# Mutating a minibinder against an Acidobacteriota nucleoside phosphorylase

The target was a nucleoside phosphorylase from Acidobacteriota, possibly a single domain of the full protein.

Target sequence: MMNDAIVIIAAMPGELKPLVRSWAALETKDGVDGWQHPNGPIMAFAGGMGANAALRSFARARQVCEPMQLLSVGWAGALREELAPGSIVRASMVRDLNTGEMLPANGPGGLLLTSTRVAVREEKHRLAGTYDGAVAVDMEASTVARLAMANGLGFRAIKAISDTLDEELPDMNPFVTAAGQFATARFIAHVATKPQCWSSLAQFGKQAKLAAVNLCAAIADDIGIERPR

Starting binder, 86 residues: DDDDDERREMLRAIDQLKENMEQYIERNPGDPPDLDEDLDFFAFLFMFFSGSGDDDDDDDNREIREAFRDAKRKVKRLIRRLRRRR

This is the structural model for those sequences.
């Protein structure tokens, strides 16, 4: 029995790849990818974007361990001009934009907003103007925080900036399924017909890779394991 | 099965991307895509697709990564050919 586990919940495997490439892969179940650290009671899961996917990731974790602490980790959009791609946010509070609920996240780094949708540039500007002190926006943290509270677990949120406040990106929302999975082939086929988007997507990919590297180093520091190389 | 269908759909999407890039380059010979930025674009798309492993041992992931690499090589070769014709 794996007791007192640290459970890391991300949306996409790409967010965790630098951290987990040396970990043992678990059987993928119910659309949730999982990994186990070789030396400690540390597990990571990627079940998709949004609340329902975060719930499935937690349910998958409970099948294989007894959690002590939950970490909500991943990419986030910046809501502050000074936050560059690869910047790390260790949130102090999370606000659920759907319910209005405020949840402590026990870090020094400000307010993280959780949206039900991928926030495009116009929405990021609206959120930055509406929520004083908000530094970043994601899609999972409030759900993971709520799960931790309901189950008496510790909680932290660690996010890496993948896209800046002013950055234009193709709207990914039509390609996110109700289950929180991403229709990658359809997205590629869609953008293949839009040469004007190729440069911005290439830049986003570079930024997301940097964000994942920095994110995984920050996670390793938080949980006291060796940083990935 | 469903995994085979997803893999085939991805390979078709990659081929469509390659074809559309080649057509764009032929129509706009003075403004080719930045292939170093296109490598980062392929890396971004790989991150959305990639599962638990990051090496080439997963046959499905290896085939898809090689398709991206092959598309990039073909697009680069077209750019070089068009430069030599001038």
């Amino acid at each position: 029995m794996m007791n007192d586990a640290i459970v890391i919940i991300a949306a996409m495997p790409g967010e965790l790849k630098p951290l987990v490439r040396s970990w043992a892969a678990l059987e993928t179940k119910d659309g949730v990818d999982g990994w186990q650290h070789p030396n400690g009671p540390i597990m990571a899961f990627a079940g998709g974007m949004g609340a329902n996917a975060a719930l499935r990731s937690f349910a998958r974790a409970r099948q294989v361990c007894e959690p002590m602490q939950l970490l909500s980790v991943g990419w986030a959009g910046a809501l502050r001009e000074e936050l560059a791609p690869g910047s790390i946010v260790r949130a102090s509070m999370v606000r659920d934009l759907n319910t209005g609920e405020m949840l402590p996240a026990n870090g020094p780094g400000g307010l993280l907003l959780t949206s039900t949708r991928v926030a495009v540039r116009e929405e990021k500007h609206r959120l930055a103007g509406t929520y004083d002190g908000a530094v970043a926006v994601d899609m999972e943290a409030s759900t993971v925080a709520r799960l931790a509270m309901a189950n008496g677990l510790g909680f932290r949120a660690i996010k890496a900036i993948s896209d800046t406040l002013d950055e234009e990106l193709p709207d990914m929302n039509p390609f996110v399924t109700a289950a929180g999975q991403f229709a990658t082939a359809r997205f590629i086929a869609h953008v293949a017909t839009k040469p004007q988007c190729w440069s911005s997507l290439a830049q986003f990919g570079k930024q997301a890779k940097l964000a994942a590297v920095n994110l995984c180093a920050a996670i390793a520091d938080d949980i006291g394991i060796e940083r990935p190389r | 099965d469903d995994d085979d269908d997803e893999r085939r759909e991805m390979l078709r999407a990659i081929d469509q991307l390659k074809e559309n890039m080649e057509q764009y380059i032929e129509r706009n010979p003075g403004d080719p895509p930045d292939l170093d930025e296109d490598l980062d674009f392929f890396a971004f798309l790989f991150m959305f697709f990639s599962g638990s492993g990051d090496d080439d041992d997963d046959d499905d992931n290896r085939e898809i990564r090689e398709a991206f690499r092959d598309a990039k090589r073909k697009v680069k070769r077209l750019i070089r050919r068009l430069r030599r014709r001038r």

The target's site was largely helical and hydrophobic, running from T184 to K209, with M12, W75, M172 and F182 alongside and charged residues including K17 and R21. The starting design, which served as the first lead, faced it with helices 1 and 2 and the following loop. All structures and binding effects here are model predictions, and experiments might show something different.

## Step 1

Together, E37F, F41K, D54L and F68L were predicted to be very harmful. On helix 2, F37 reached target S199 and A202, but K41 lost target L201 and lay against K206, possibly an unwelcome meeting of positive charges. Loop residue 54 left target K17, and residue 68 on helix 3 lost its faint touch on target I188.

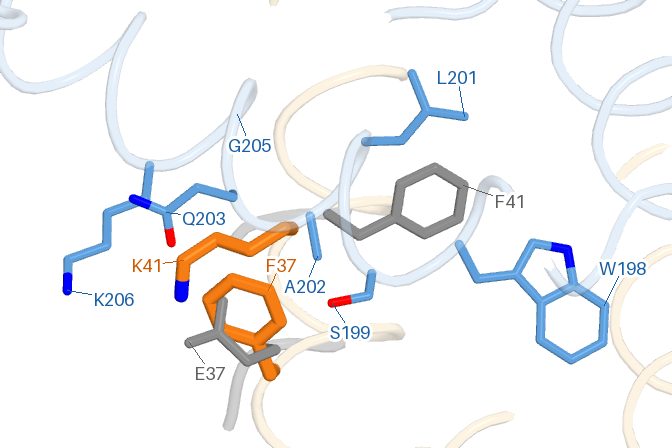
F41K and E37F near target L201, A202 and K206, with old side chains gray, new ones orange and target residues blue. Each close-up shows one of several predicted models, with close polar atoms joined by dashes; the text follows the consensus of the predictions, so the two can differ.

## Step 2

The calculation disfavored L17F with D40V. The phenylalanine on helix 1 kept target A192 and W198 but lost I188, so the ring may have fitted less well than leucine. Binder residue 40 had no steady contact in either form.

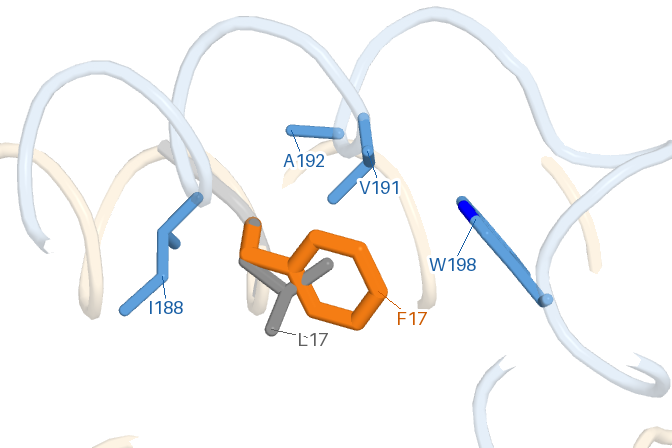
L17F with target I188, A192 and W198.

## Step 3

F44R and L45G, both on helix 2, were predicted to be harmful. Arginine replaced packing on target G205 and A208 with a likely repulsion from K209, while glycine gave up target F187. The binder shifted, moving its F48 from target M12 to K209.

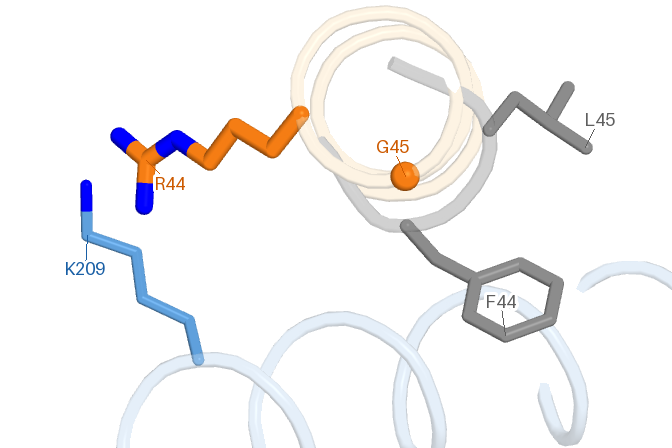
F44R and L45G near target K209, with the old binder overlaid on the new pose.

## Step 4

N20V plus L45I was disfavored. Valine touched target W198 but could not replace asparagine's hydrogen bond to the target A192 backbone. Binder I45 kept target F187, but binder L17 lost I188 and W198. A new salt bridge from binder E37 to target K206 evidently did not compensate.

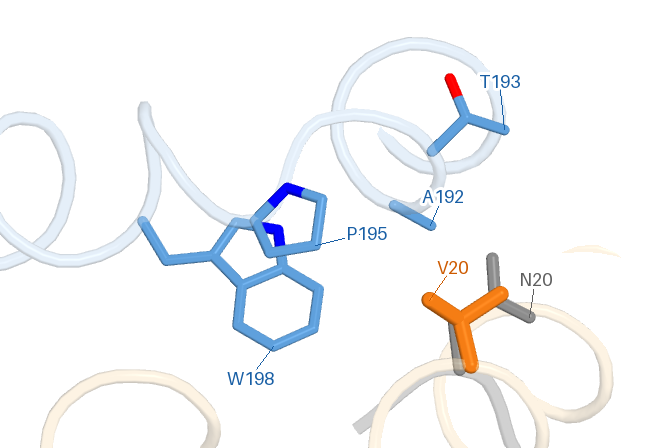
N20V beside target A192 and W198.

## Step 5

A13Y and F44M were strongly disfavored, and the binder could no longer be placed with confidence. Its A13 had sat against target A185, I188 and A189, where a tyrosine may not fit. Replacing the ring that covered target G205 and A208 could also have contributed.

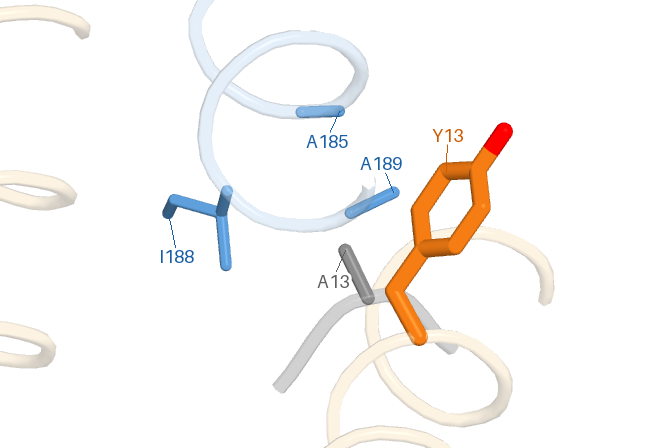
A13Y with target A185, I188 and A189.

## Step 6

Combining E9V with L45M was predicted to be harmful. The shorter valine on helix 1 only grazed target A185, where glutamate had packed. Methionine retained target F187, but binder L17 lost target W198, suggesting a looser fit along helix 1.

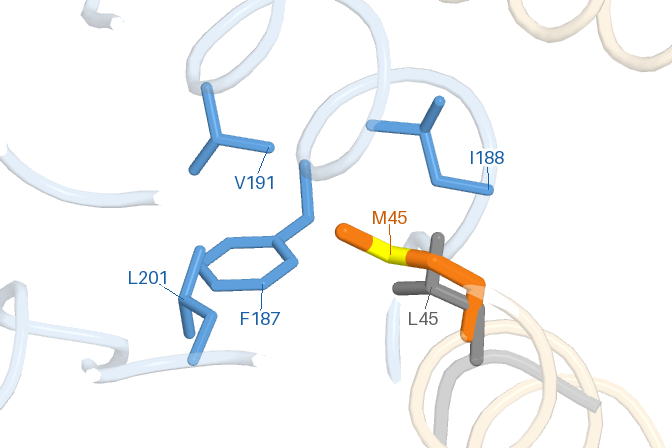
L45M among target F187, I188, V191 and L201.

## Step 7

The calculation strongly disfavored E9R, A13T, D40I and F49Y, finding no reliable binding position. Binder residues 9 and 13 had both rested on target A185, while F49 had brushed T184. Branched threonine might have crowded the helix contact, but no single cause could be separated out.

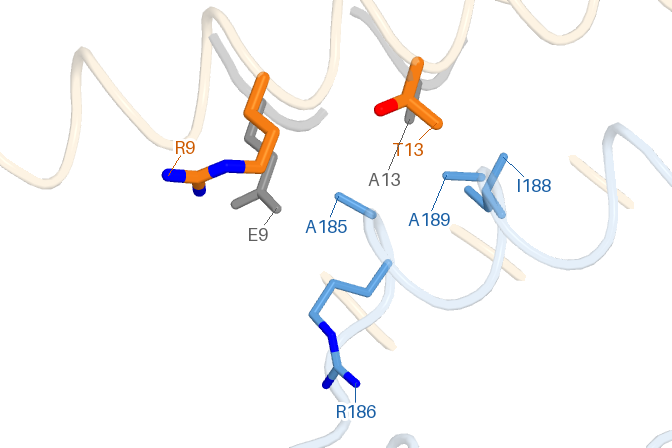
A13T and E9R near target A185, R186, I188 and A189.

## Step 8

L45I with D54E was predicted to be harmless, without improving on the current lead. Isoleucine packed on target G205 instead of F187, and the loop glutamate lost target K17. Tolerance of L45I here pointed toward N20V as the problem in step 4.

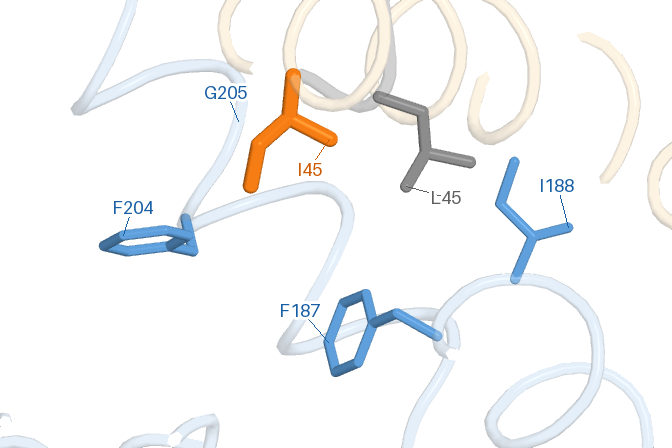
L45I with target F187, F204 and G205.

## Step 9

As a set, L17F, F48Y, F49Y and S50D were disfavored. Binder F17 kept leucine's partners, Y48 moved from target M12 to W75 and F182, and Y49 settled on target T184. Binder residue 50 still had no steady partner. These contacts did not explain the decline.

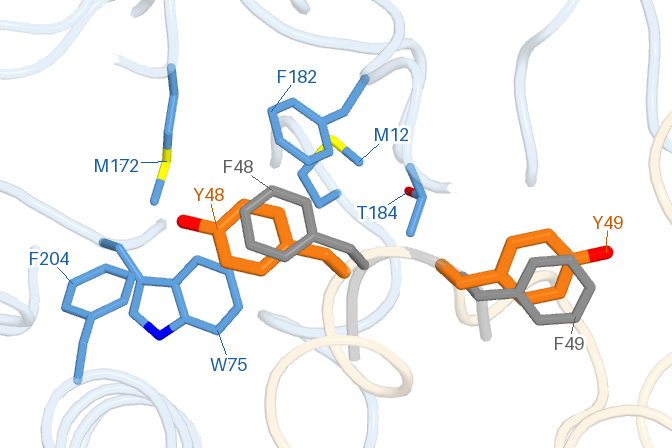
F48Y and F49Y near target M12, W75, F182 and T184.

## Step 10

Y24E with L45I made little predicted difference. Glutamate on helix 1 still packed on target P195 and W198, suggesting that an aromatic ring was optional there. Binder I45 had no steady contact.

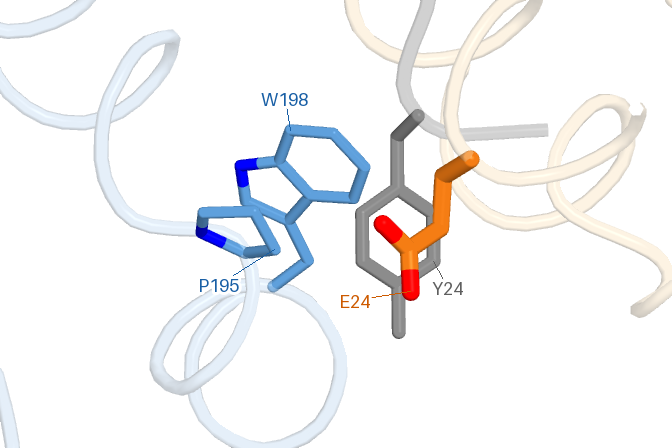
Y24E against target P195 and W198.

## Step 11

N20Q and D55E were predicted to be helpful, and this design became the current lead. Glutamine gave up the hydrogen bond to the target A192 backbone but packed on both A192 and W198, while binder Q16 gained target A189. Loop residue 55 had no steady contact before or after, so broader helix 1 packing was the likelier, though unproven, explanation.

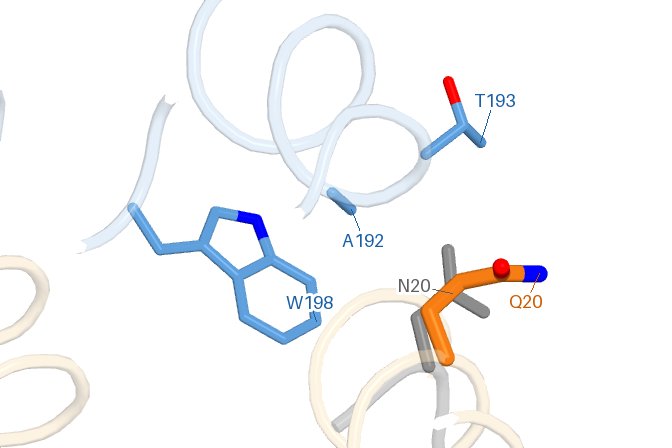
N20Q beside target A192, T193 and W198.

## Step 12

M10T, A13F, F41W and F49L were together predicted to be very harmful, leaving no trustworthy arrangement of the complex. Binder M10 and A13 had shared target A185 and I188, F41 had covered A202 and G205, and F49 had met M12 and F182. Crowding at position 13 was again plausible, though untested alone.

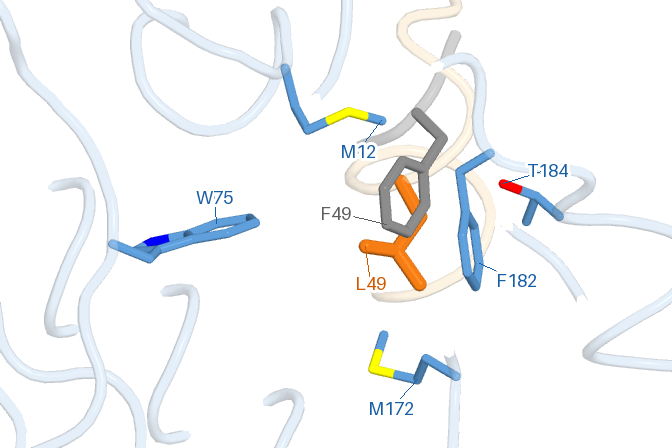
F49L near target M12, F182 and T184.

## Step 13

The calculation was indifferent to D38I with G53D. Residue 38 on helix 2 exchanged target A202 for W198, and loop D53 formed a salt bridge with target R21. Binder F41 gained target F204, and the backbone of binder G51 hydrogen-bonded to target K17. Despite these additions, the current lead stayed.

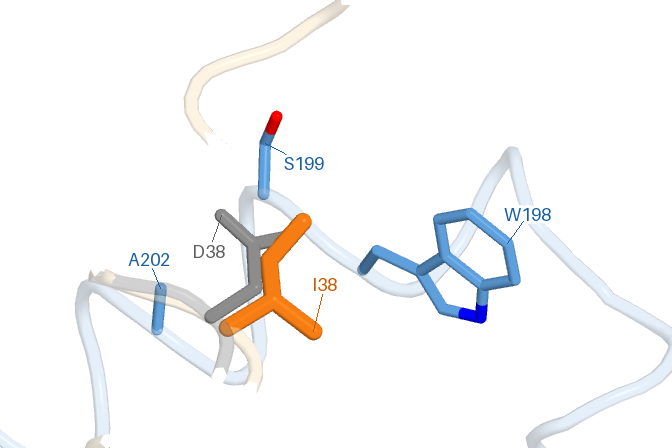
D38I with target W198, S199 and A202.

## Step 14

D5R, D38I, F48L and F49L came out as harmless, bringing no predicted gain. Binder F48 had packed on target M12, G14, E15 and W75, with a backbone hydrogen bond to G14; leucine instead met F182 and F187 as the binder shifted. Binder L49 and I38 only skimmed target T184 and W198, respectively, and R5 had no steady partner. Gains elsewhere, including a hydrogen bond from binder E37 to target S199, may have balanced the losses.

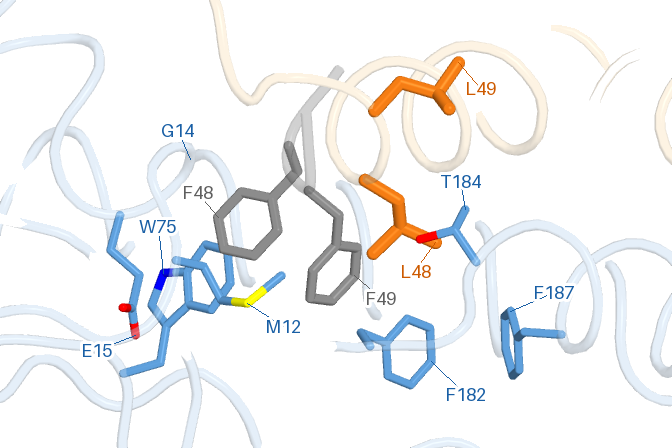
F48L and F49L near target M12, G14, W75, F182 and F187.

## Step 15

L17Y, M21R, D38Y and S50K were heavily disfavored, and the binder's placement became uncertain. Its L17 had packed on target I188 and A192, M21 on W198, and D38 on A202, while S50 had no steady partner. Added bulk and charge against this hydrophobic surface may have been responsible.

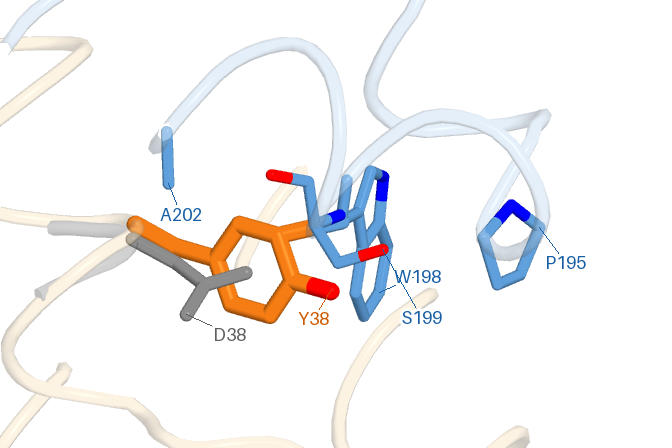
D38Y near target W198, S199 and A202.

## Step 16

The calculation favored Y24F, F41G, F42M and F49L, and all were carried into the current lead. Binder F24 kept target P195 and W198. Glycine only lightly touched target L201, A202 and G205, while M42 exchanged V191 for W198 and A202, retaining L201. Binder L49 traded target M12 for F187 and kept F182. Binder L45 also gained target L201, and the S50 backbone hydrogen-bonded to target T184. Less aromatic bulk may have let helix 2 settle better, but no mutation could be credited individually.

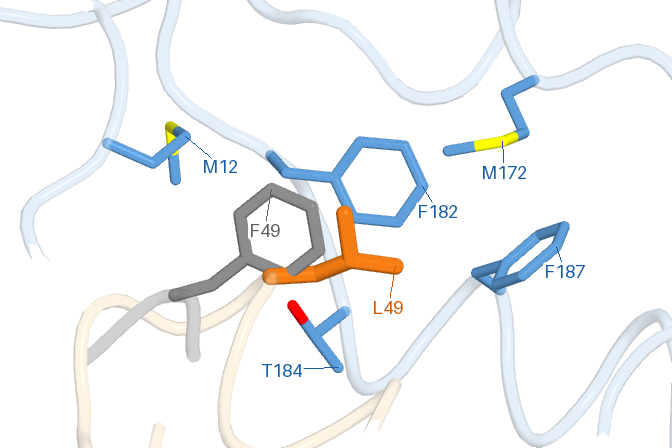
F49L among target M12, F182, T184 and F187.

## Step 17

F48L with G53D was predicted to be harmless but no better, so the current lead stood. Leucine kept target G14 and W75 and swapped E15 for A208, while D53 only brushed target K17 and R21. Binder D38 gained target S199, and binder F44 lost G205.

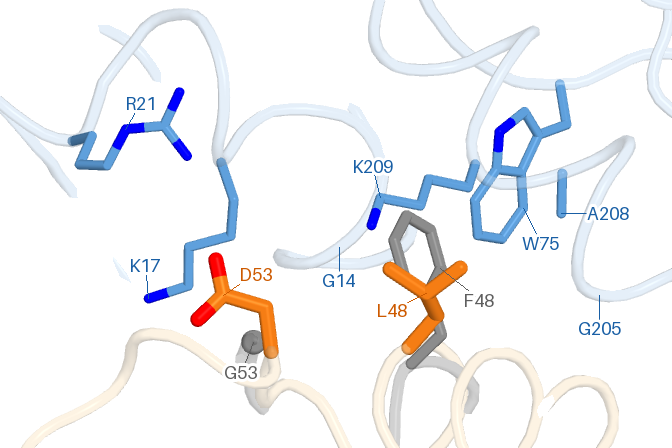
F48L and G53D near target G14, K17, R21, W75 and A208.

## The final design

The best design came from step 16 and carried N20Q, Y24F, F41G, F42M, F49L and D55E. The calculation strongly favored it over the start and modelled its interface confidently.

Final sequence: DDDDDERREMLRAIDQLKEQMEQFIERNPGDPPDLDEDLDGMAFLFMFLSGSGDEDDDDDNREIREAFRDAKRKVKRLIRRLRRRR

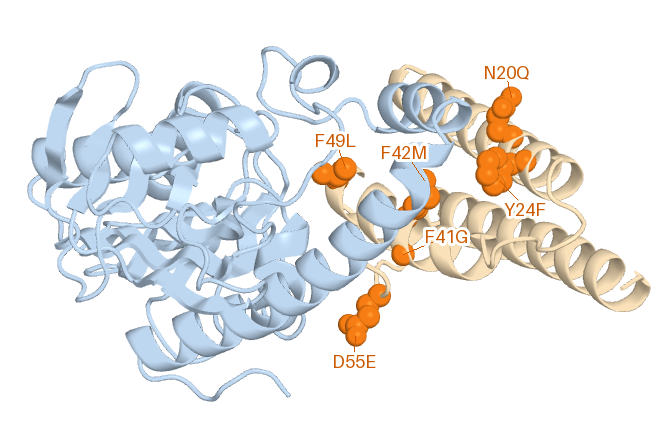
The final complex, with the target pale blue, the binder pale orange and side chains differing from the start as orange spheres.

## What this target wants from a binder

The predictions favored a mostly hydrophobic face spread over two helices. On helix 1, that meant M10, a small A13 and an aliphatic L17 around target A185, I188 and A192. Binder Q20, M21 and F24 gathered around target W198, with position 24 also tolerating glutamate.

On helix 2, the favored combination put glycine at 41, flexible M42 against target W198, L201 and A202, and leucines at 45 and 49 against target L201, F204, F182 and F187. Binder F44 covered target G205 and K209, F46 met F187 and I188, and F48 met W75, where leucine was also tolerated. Loop E55 formed a salt bridge with target R21 in the final model, although a bridge from position 53 had brought no net gain.

The predictions argued against larger residues at binder position 13, aromatic rings at 17, and positive charges at 41 or 44 near target K206 and K209. Each warning rested on combined mutations and so remained an inference.